Engineer: The target is a DUF4286 domain-containing protein from Flavobacteriales: MIYYNVTINIDQTVEQTWLSWMQNKHIAEVLATGLFQQARMVKIKTDQADGSTSYAVQYTADSMDDLDQYYREHAPRLREEGLQLFGDKMLAFRTELEHISDHYPQK
The starting design is an 82-residue minibinder: DSDELVRIIELILKPELGDRAKVEVASREDRPTDIELIVYVDDSDDEYEIDQQILRVLIANRHLFRSYGVSDILIRLIPRRR

Co-folded model of the target and the binder:
């Protein structure tokens, strides 16, 4: 299982519009490809001197083969969607993480 | 100019990663990202910690990427075997 982690630094002037677009449209479109099992969105709480904020969206794929298929068949179109709306006010850093284990408190 | 960006990325990563910070920038016309950063790691390295170190450095230097017209970066950690 692979986590496709997308960390986004977003300019404060478009942050609320971008959050709405991410939560109401874009994440659903990524999941609609059928290549990811879920997405988790978080805010990174580190202060930025320029007033920008960073968020992460972590998409869960079954394998690198599925993620590579996403890169080939869907990512150019879905990346272009954000670029047209937000331009250079949105910076994306993408990383690939392998799941090792989840741990839960015992009851 | 792309060579200049590569050298600068290596310089900003070197304090965190030392000599493992060998950066390759992929050519960009119809790729899903503007650049692809390939970072070589040893098998003993904690890839999650290295990934977090890289992200912290890149975010801290976000205005550098904007100045080169770069808005989308894929980071890959590859085991050093050769």
Where does it sit?

Analyst: Its third strand pairs with the target strand at A92 and R94, and its second helix lies across target F93, T95 and L97. Binder acids meet target R79 and R94, while binder R62 reaches target N9, D50 and S52. Every structure and binding outcome here is predicted, not measured.

Engineer: Binder D51 rests against target T95 and L97, and L74 against target R94. Is the D51S+L74F variant worse at binding than the starting design?

Analyst: No, they're predicted to be comparable, so neither mutation is kept. S51 has no lasting contact, while F74 spreads across target Y71, R94 and E96. A gain and a loss may cancel.

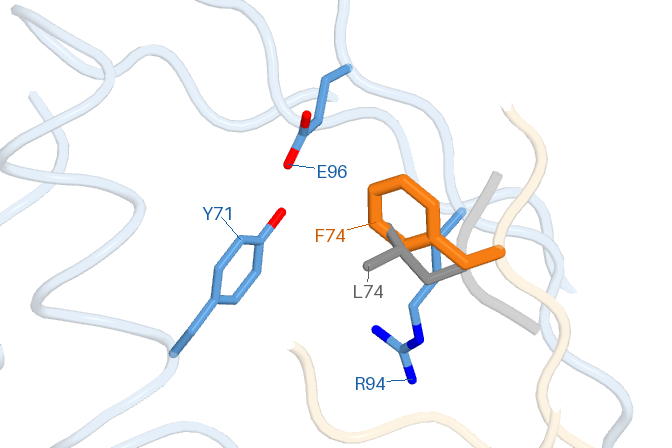
L74F beside target Y71, R94 and E96, with the old side chain gray, the new one orange and target residues blue. Dashes in these pictures mark polar contacts in a single prediction; the text goes by what most predictions agree on, which may be fewer bonds.

Engineer: Binder I75 makes a backbone hydrogen bond with target R94 and touches T95. What happens to binding with I75V?

Analyst: Predicted binding stays about level, and the starting design remains the current lead. Valine keeps both contacts, so isoleucine's extra carbon seems dispensable.

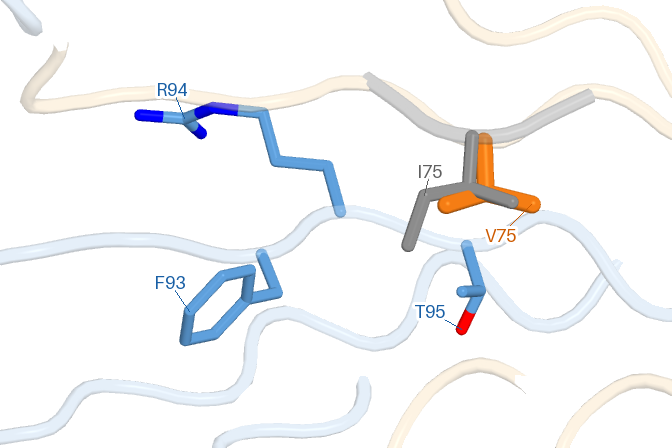
I75V with target F93, R94 and T95.

Engineer: Binder L55 and I59 lie on target F93, R62 bonds to target Q48, D50 and S52, and D72 pairs with target R79 and R94. Identify the impact of L55A+I59L+R62F+D72E.

Analyst: Predicted binding strength falls sharply. L59 and E72 keep their partners, but A55 loses its hold, and F62 leans on target N9 and L91 without arginine's polar bonds. Those losses are plausible causes, though neither is isolated.

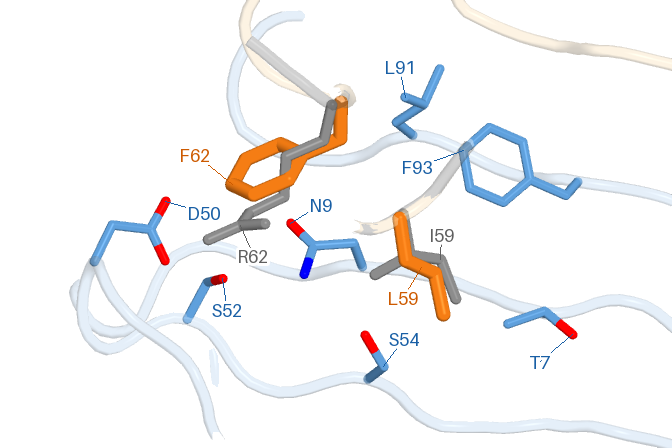
R62F and I59L with target T7, N9, D50, S52, S54, L91 and F93.

Engineer: Binder I73 pairs by its backbone with target A92 and R94 and touches F93. Is I73V bad news for binding?

Analyst: No, it's predicted to be good news, and this variant becomes the current lead. V73 keeps those contacts, and binder I75 now reaches target F93 too. Valine suits strands, and its smaller size may let the neighbors settle closer.

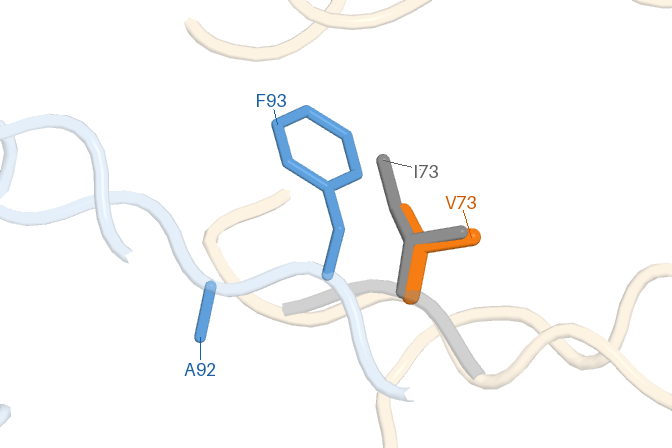
I73V with target A92 and F93.

Engineer: Binder D30 grazes target P76, and L74 lies against target R94. Describe the binding consequence of D30S+L74V.

Analyst: Decline, as predicted against the current lead. S30 makes no regular contact. V74 still meets target R94, but binder R76 loses its salt bridge to target E96. Valine may support this patch less well, though D30S could contribute.

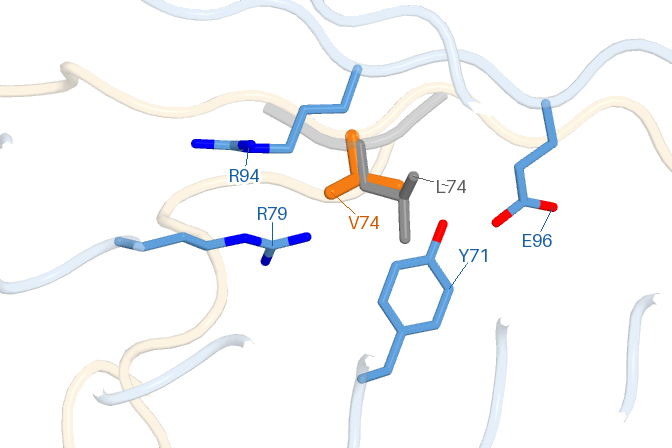
L74V with target Y71, R79, R94 and E96.

Engineer: Binder P32 touches target Y71, and R66 hydrogen-bonds to the target's D88 backbone. Is P32V+R66F worse at binding than the current lead?

Analyst: No, it's predicted to be better, and both mutations carry forward. V32 nestles against target Y71, A75 and P76, while F66 covers target D88, M90 and L91. Broader nonpolar contact may explain the gain, but neither mutation can claim it alone.

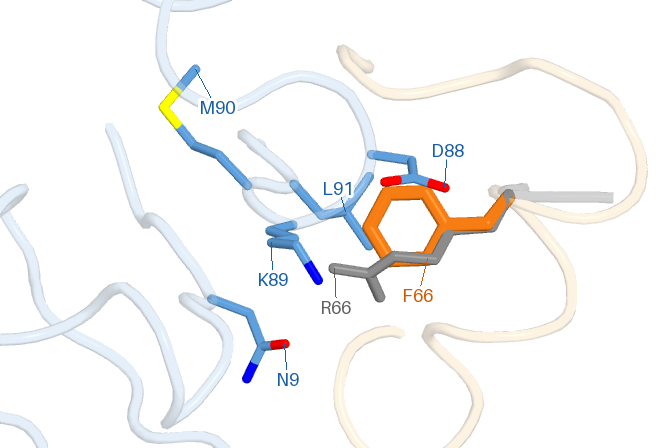
R66F with target N9, D88, K89, M90 and L91.

Engineer: Binder L55 now touches target T7 and F93, and S71 pairs with the target's A92 backbone. What happens with L55V+S71T?

Analyst: Binding is expected to stay about level, so the current lead stands. Both keep their contacts, and T71 adds a hydrogen bond to target R79. Bonds lost to target D50 and S52 may offset it.

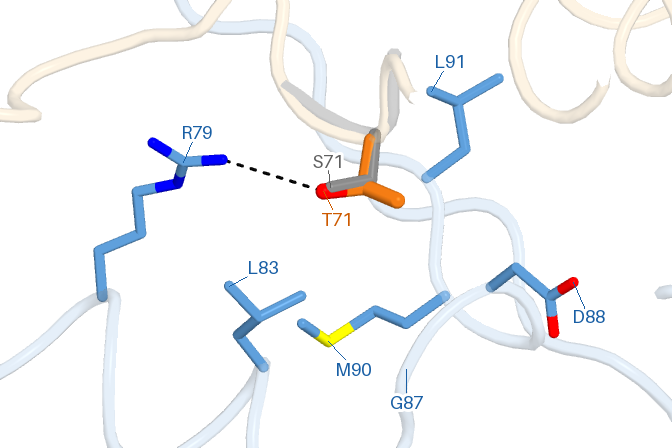
S71T with target R79, L83, G87, D88, M90 and L91.

Engineer: Binder H63 hydrogen-bonds to target D50. Identify the impact of H63K.

Analyst: Predicted binding strength is essentially unaffected, and H63 stays. Lysine finds no stable partner despite the nearby acid, which suggests histidine's bond contributes little.

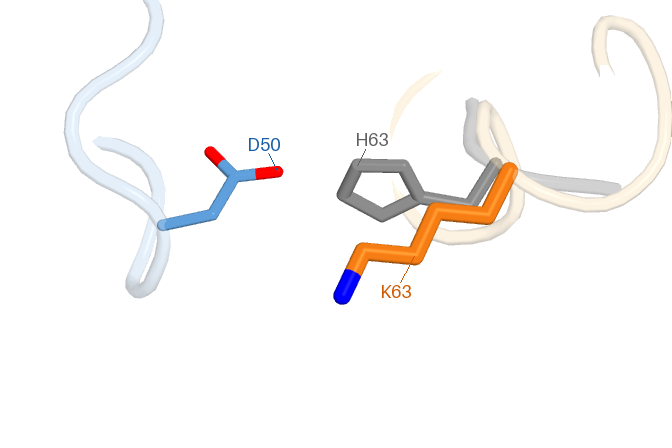
H63K with target D50.

Engineer: Binder T33 brushes target R79, and R62 bonds to target N9, D11, D50 and S52. Binder F65 lies on target L91 and F93, and F66 on target D88, M90 and L91. Is T33P+R62K+F65L+F66A bad news?

Analyst: Yes, very bad news for predicted binding. K62 keeps most of arginine's partners, though not target D11. P33 and L65 lack steady contacts, and A66 only skims target D88. Shrinking both neighboring rings may strip too much packing, but the mutations can't be separated.

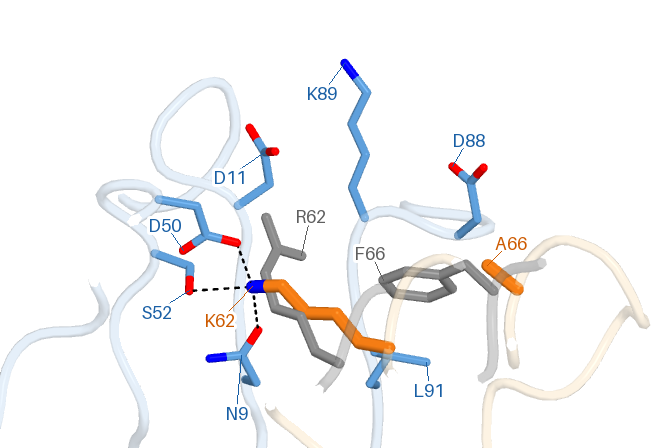
R62K and F66A with target N9, D11, D50, S52, D88, K89 and L91.

Engineer: Binder L58 touches target F93, and L74 touches target R94. What follows from L58Y+L74A?

Analyst: Decline, and a steep one in the prediction. The binder has no reliable modelled placement, so there are no contacts to interpret. Tyrosine might crowd target F93, or alanine might leave target R94 unsupported.

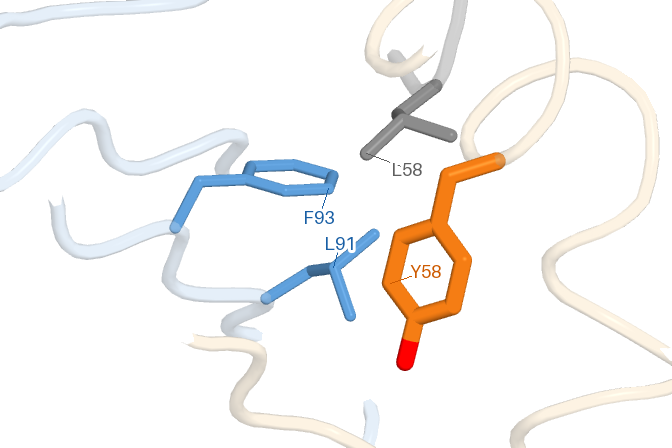
L58Y with target L91 and F93.

Engineer: Take binder L74 alone, still against target R94. Is L74Y worse at binding than the current lead?

Analyst: Yes, it's predicted to be far worse. Y74 keeps that contact and hydrogen-bonds to target R79, but binder V32 leaves target Y71, and binder F65 and I75 leave target F93. Phenylalanine is tolerated in the earlier pair, so accommodating the hydroxyl may be what disturbs the fit.

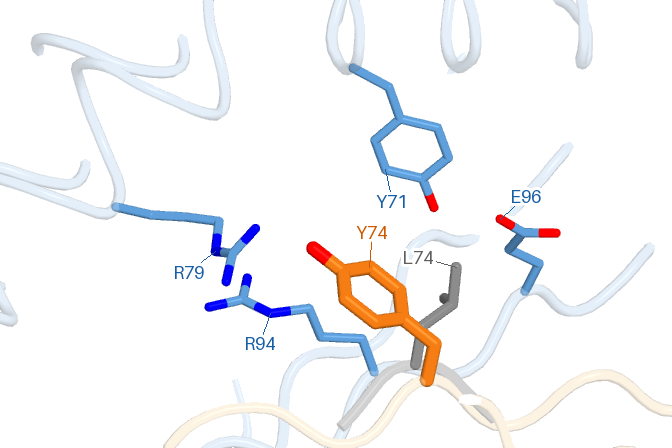
L74Y with target Y71, R79, R94 and E96.

Engineer: Binder F66 covers target D88, M90 and L91, and L74 meets target R94. What happens with F66L+L74H?

Analyst: Predicted binding deteriorates. L66 retains only target D88. H74 touches target Y71 and R94 and bonds to E96, yet the same packing on target Y71 and F93 disappears as with L74Y. That hints at a cost for a polar ring at 74, though F66L could share the blame.

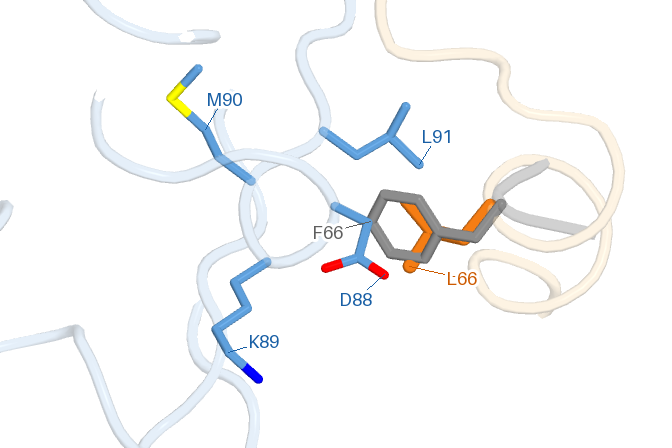
F66L with target D88, K89, M90 and L91.

Engineer: Binder R31 makes a backbone hydrogen bond to target R79, and V32 touches target Y71, A75 and P76. Binder S71 pairs with target A92, and D72 forms salt bridges with target R79 and R94. Identify the impact of R31L+V32A+S71V+D72I.

Analyst: Predicted binding strength decreases. L31 takes over target Y71 from A32, and V71 adds packing on target L83 and D88. I72 touches both target arginines but cannot balance their charge, which may outweigh the added packing.

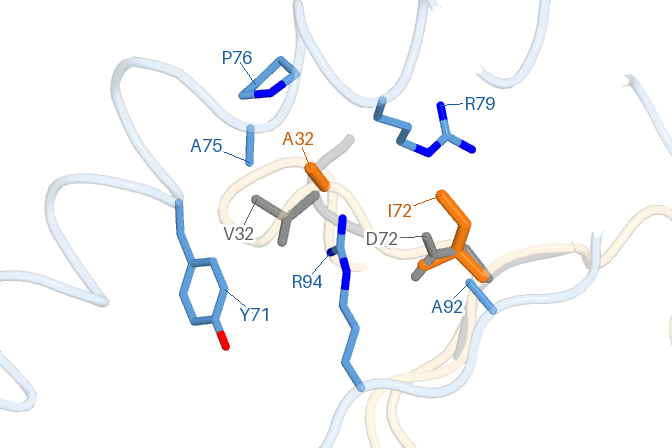
V32A and D72I with target Y71, A75, P76, R79, A92 and R94.

Engineer: Binder D34 forms a salt bridge with target R79. Is D34Q bad news?

Analyst: Yes, the prediction is for weaker binding. Neutral Q34 merely rests on target R79, and binder D72 loses its bridge to that arginine too. This single mutation suggests that negative charge matters here.

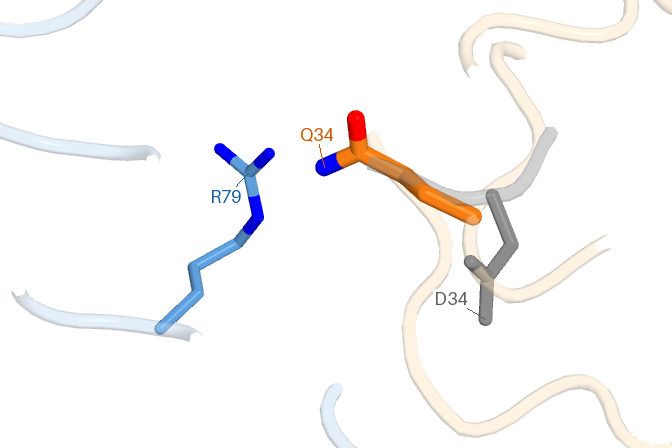
D34Q with target R79.

Engineer: Binder V32 meets target Y71, A75 and P76, and L55 target T7 and F93. Binder F66 covers target D88, M90 and L91, and L74 target R94. Give a verdict on V32I+L55K+F66R+L74Y.

Analyst: Decline, predicted to be large. K55 hydrogen-bonds to target T7 and T95, and Y74 to target R79, but I32 disengages and R66 only grazes the surface. L74Y alone causes a large predicted drop, so the others are hard to judge.

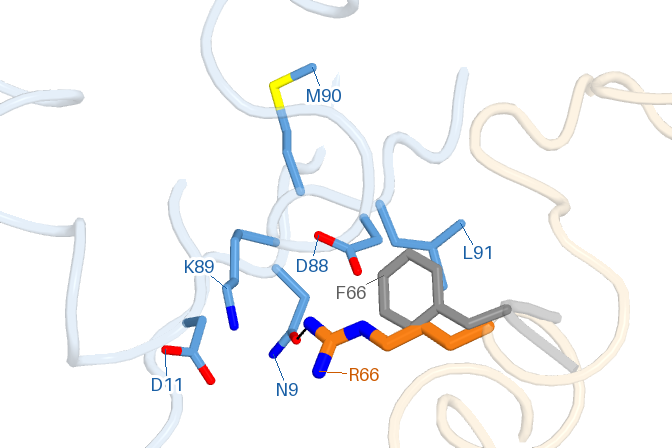
F66R with target N9, D11, D88, K89, M90 and L91.

Engineer: Binder R31 has its backbone bond to target R79, and H63 bonds to target D50. Binder D72 pairs with target R79 and R94, and R76 with target E96. Is R31W+H63G+D72V+R76H worse than the current lead?

Analyst: Yes, much worse in predicted binding. W31 reaches target Y71, but G63 has no lasting contact, V72 cannot form salt bridges, and H76 scarcely reaches target E96. Lost charge pairing is a likely cause, and glycine may also loosen the binder's helix.

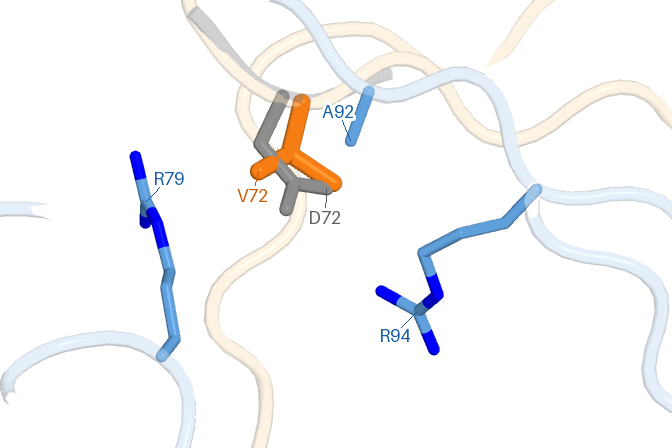
D72V with target R79, A92 and R94.

Engineer: Take binder F66 alone, on target D88, M90 and L91. What happens with F66V?

Analyst: Predicted binding stays about level, and F66 is retained. Valine touches only target D88, so the ring's wider reach seems unnecessary. That points toward P32V in the earlier gain and L74H in the earlier loss, without proving either.

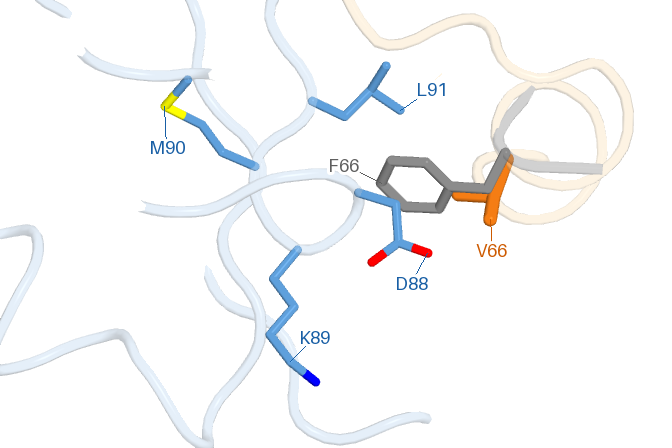
F66V with target D88, K89, M90 and L91.

Engineer: Binder D30 skims target P76, and D34 pairs with target R79. Binder L58 touches target F93, and F66 target D88, M90 and L91. Identify the impact of D30N+D34E+L58E+F66M.

Analyst: Predicted binding strength drops greatly, and the modelled complex is too uncertain to give contacts. Burying glutamate against target F93 would be costly, making L58E a suspect, but that is only an inference.

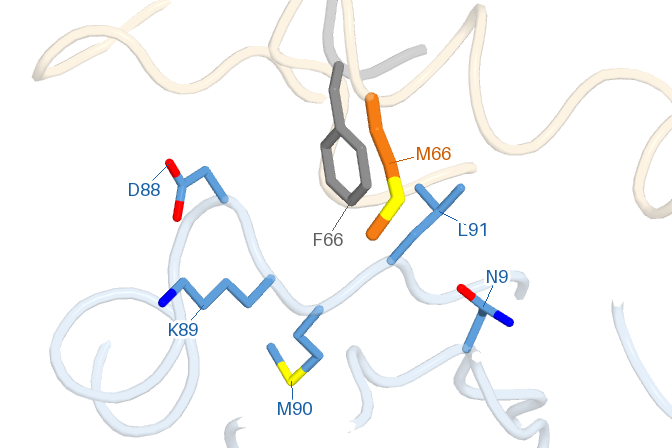
F66M with target N9, D88, K89, M90 and L91.

Engineer: Binder I35 has no regular target contact, and D51 hydrogen-bonds to target T95. Binder L55 touches target T7 and F93, and F65 target L91 and F93. Is I35L+D51Y+L55V+F65L bad news?

Analyst: No, it's predicted to be good news, and all four mutations are kept. Y51 lies across target F93 and T95 and hydrogen-bonds to target N5, T7 and the F93 backbone. V55 keeps target F93, L65 keeps target L91, and L35 remains without a steady partner. Tyrosine's ring and hydroxyl plausibly suit this mixed surface, perhaps with room made by valine, but no variant isolates them.

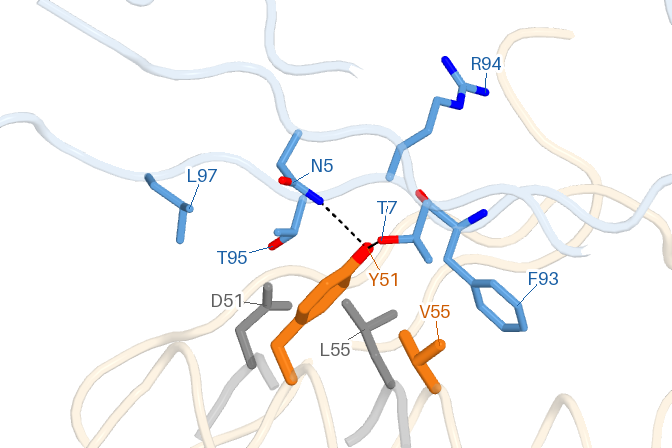
D51Y and L55V with target N5, T7, F93, R94, T95 and L97.

Engineer: Which design is best overall?

Analyst: That last variant, which carries P32V+I35L+D51Y+L55V+F65L+R66F+I73V. It has a confidently modelled interface and is predicted to bind far better than the start.
Its sequence is: DSDELVRIIELILKPELGDRAKVEVASREDRVTDLELIVYVDDSDDEYEIYQQIVRVLIANRHLLFSYGVSDVLIRLIPRRR

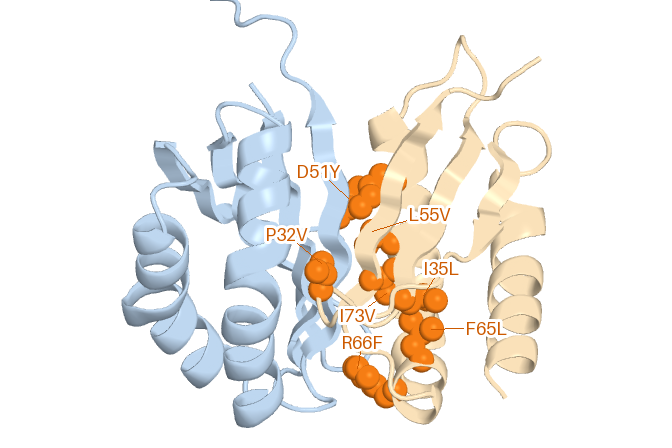
The whole final complex, with the target pale blue, the binder pale orange and side chains that differ from the start as orange spheres.

Engineer: What does this target want from a binder?

Analyst: The predictions favor a strand paired with the target backbone at A92 and R94, with valine at binder 73. They favor nonpolar side chains at binder 55, 58 and 59 around target F93, and the best design adds tyrosine at 51 to reach target N5 and T7. Binder V32 suits target Y71, and L74 suits target R94. Around that packing, they favor acids at binder 34 and 72 facing target R79 and R94, with binder R76 opposite target E96. Binder 63 and 66 allow some variation.

They disfavor neutralizing binder D34 or placing tyrosine at 74. Less certainly, since these come with other mutations, they disfavor small residues or histidine at 74, a nonpolar 72, and a charged or bulky 58. An extra hydrogen bond appears to be worth little if it displaces the surrounding packing.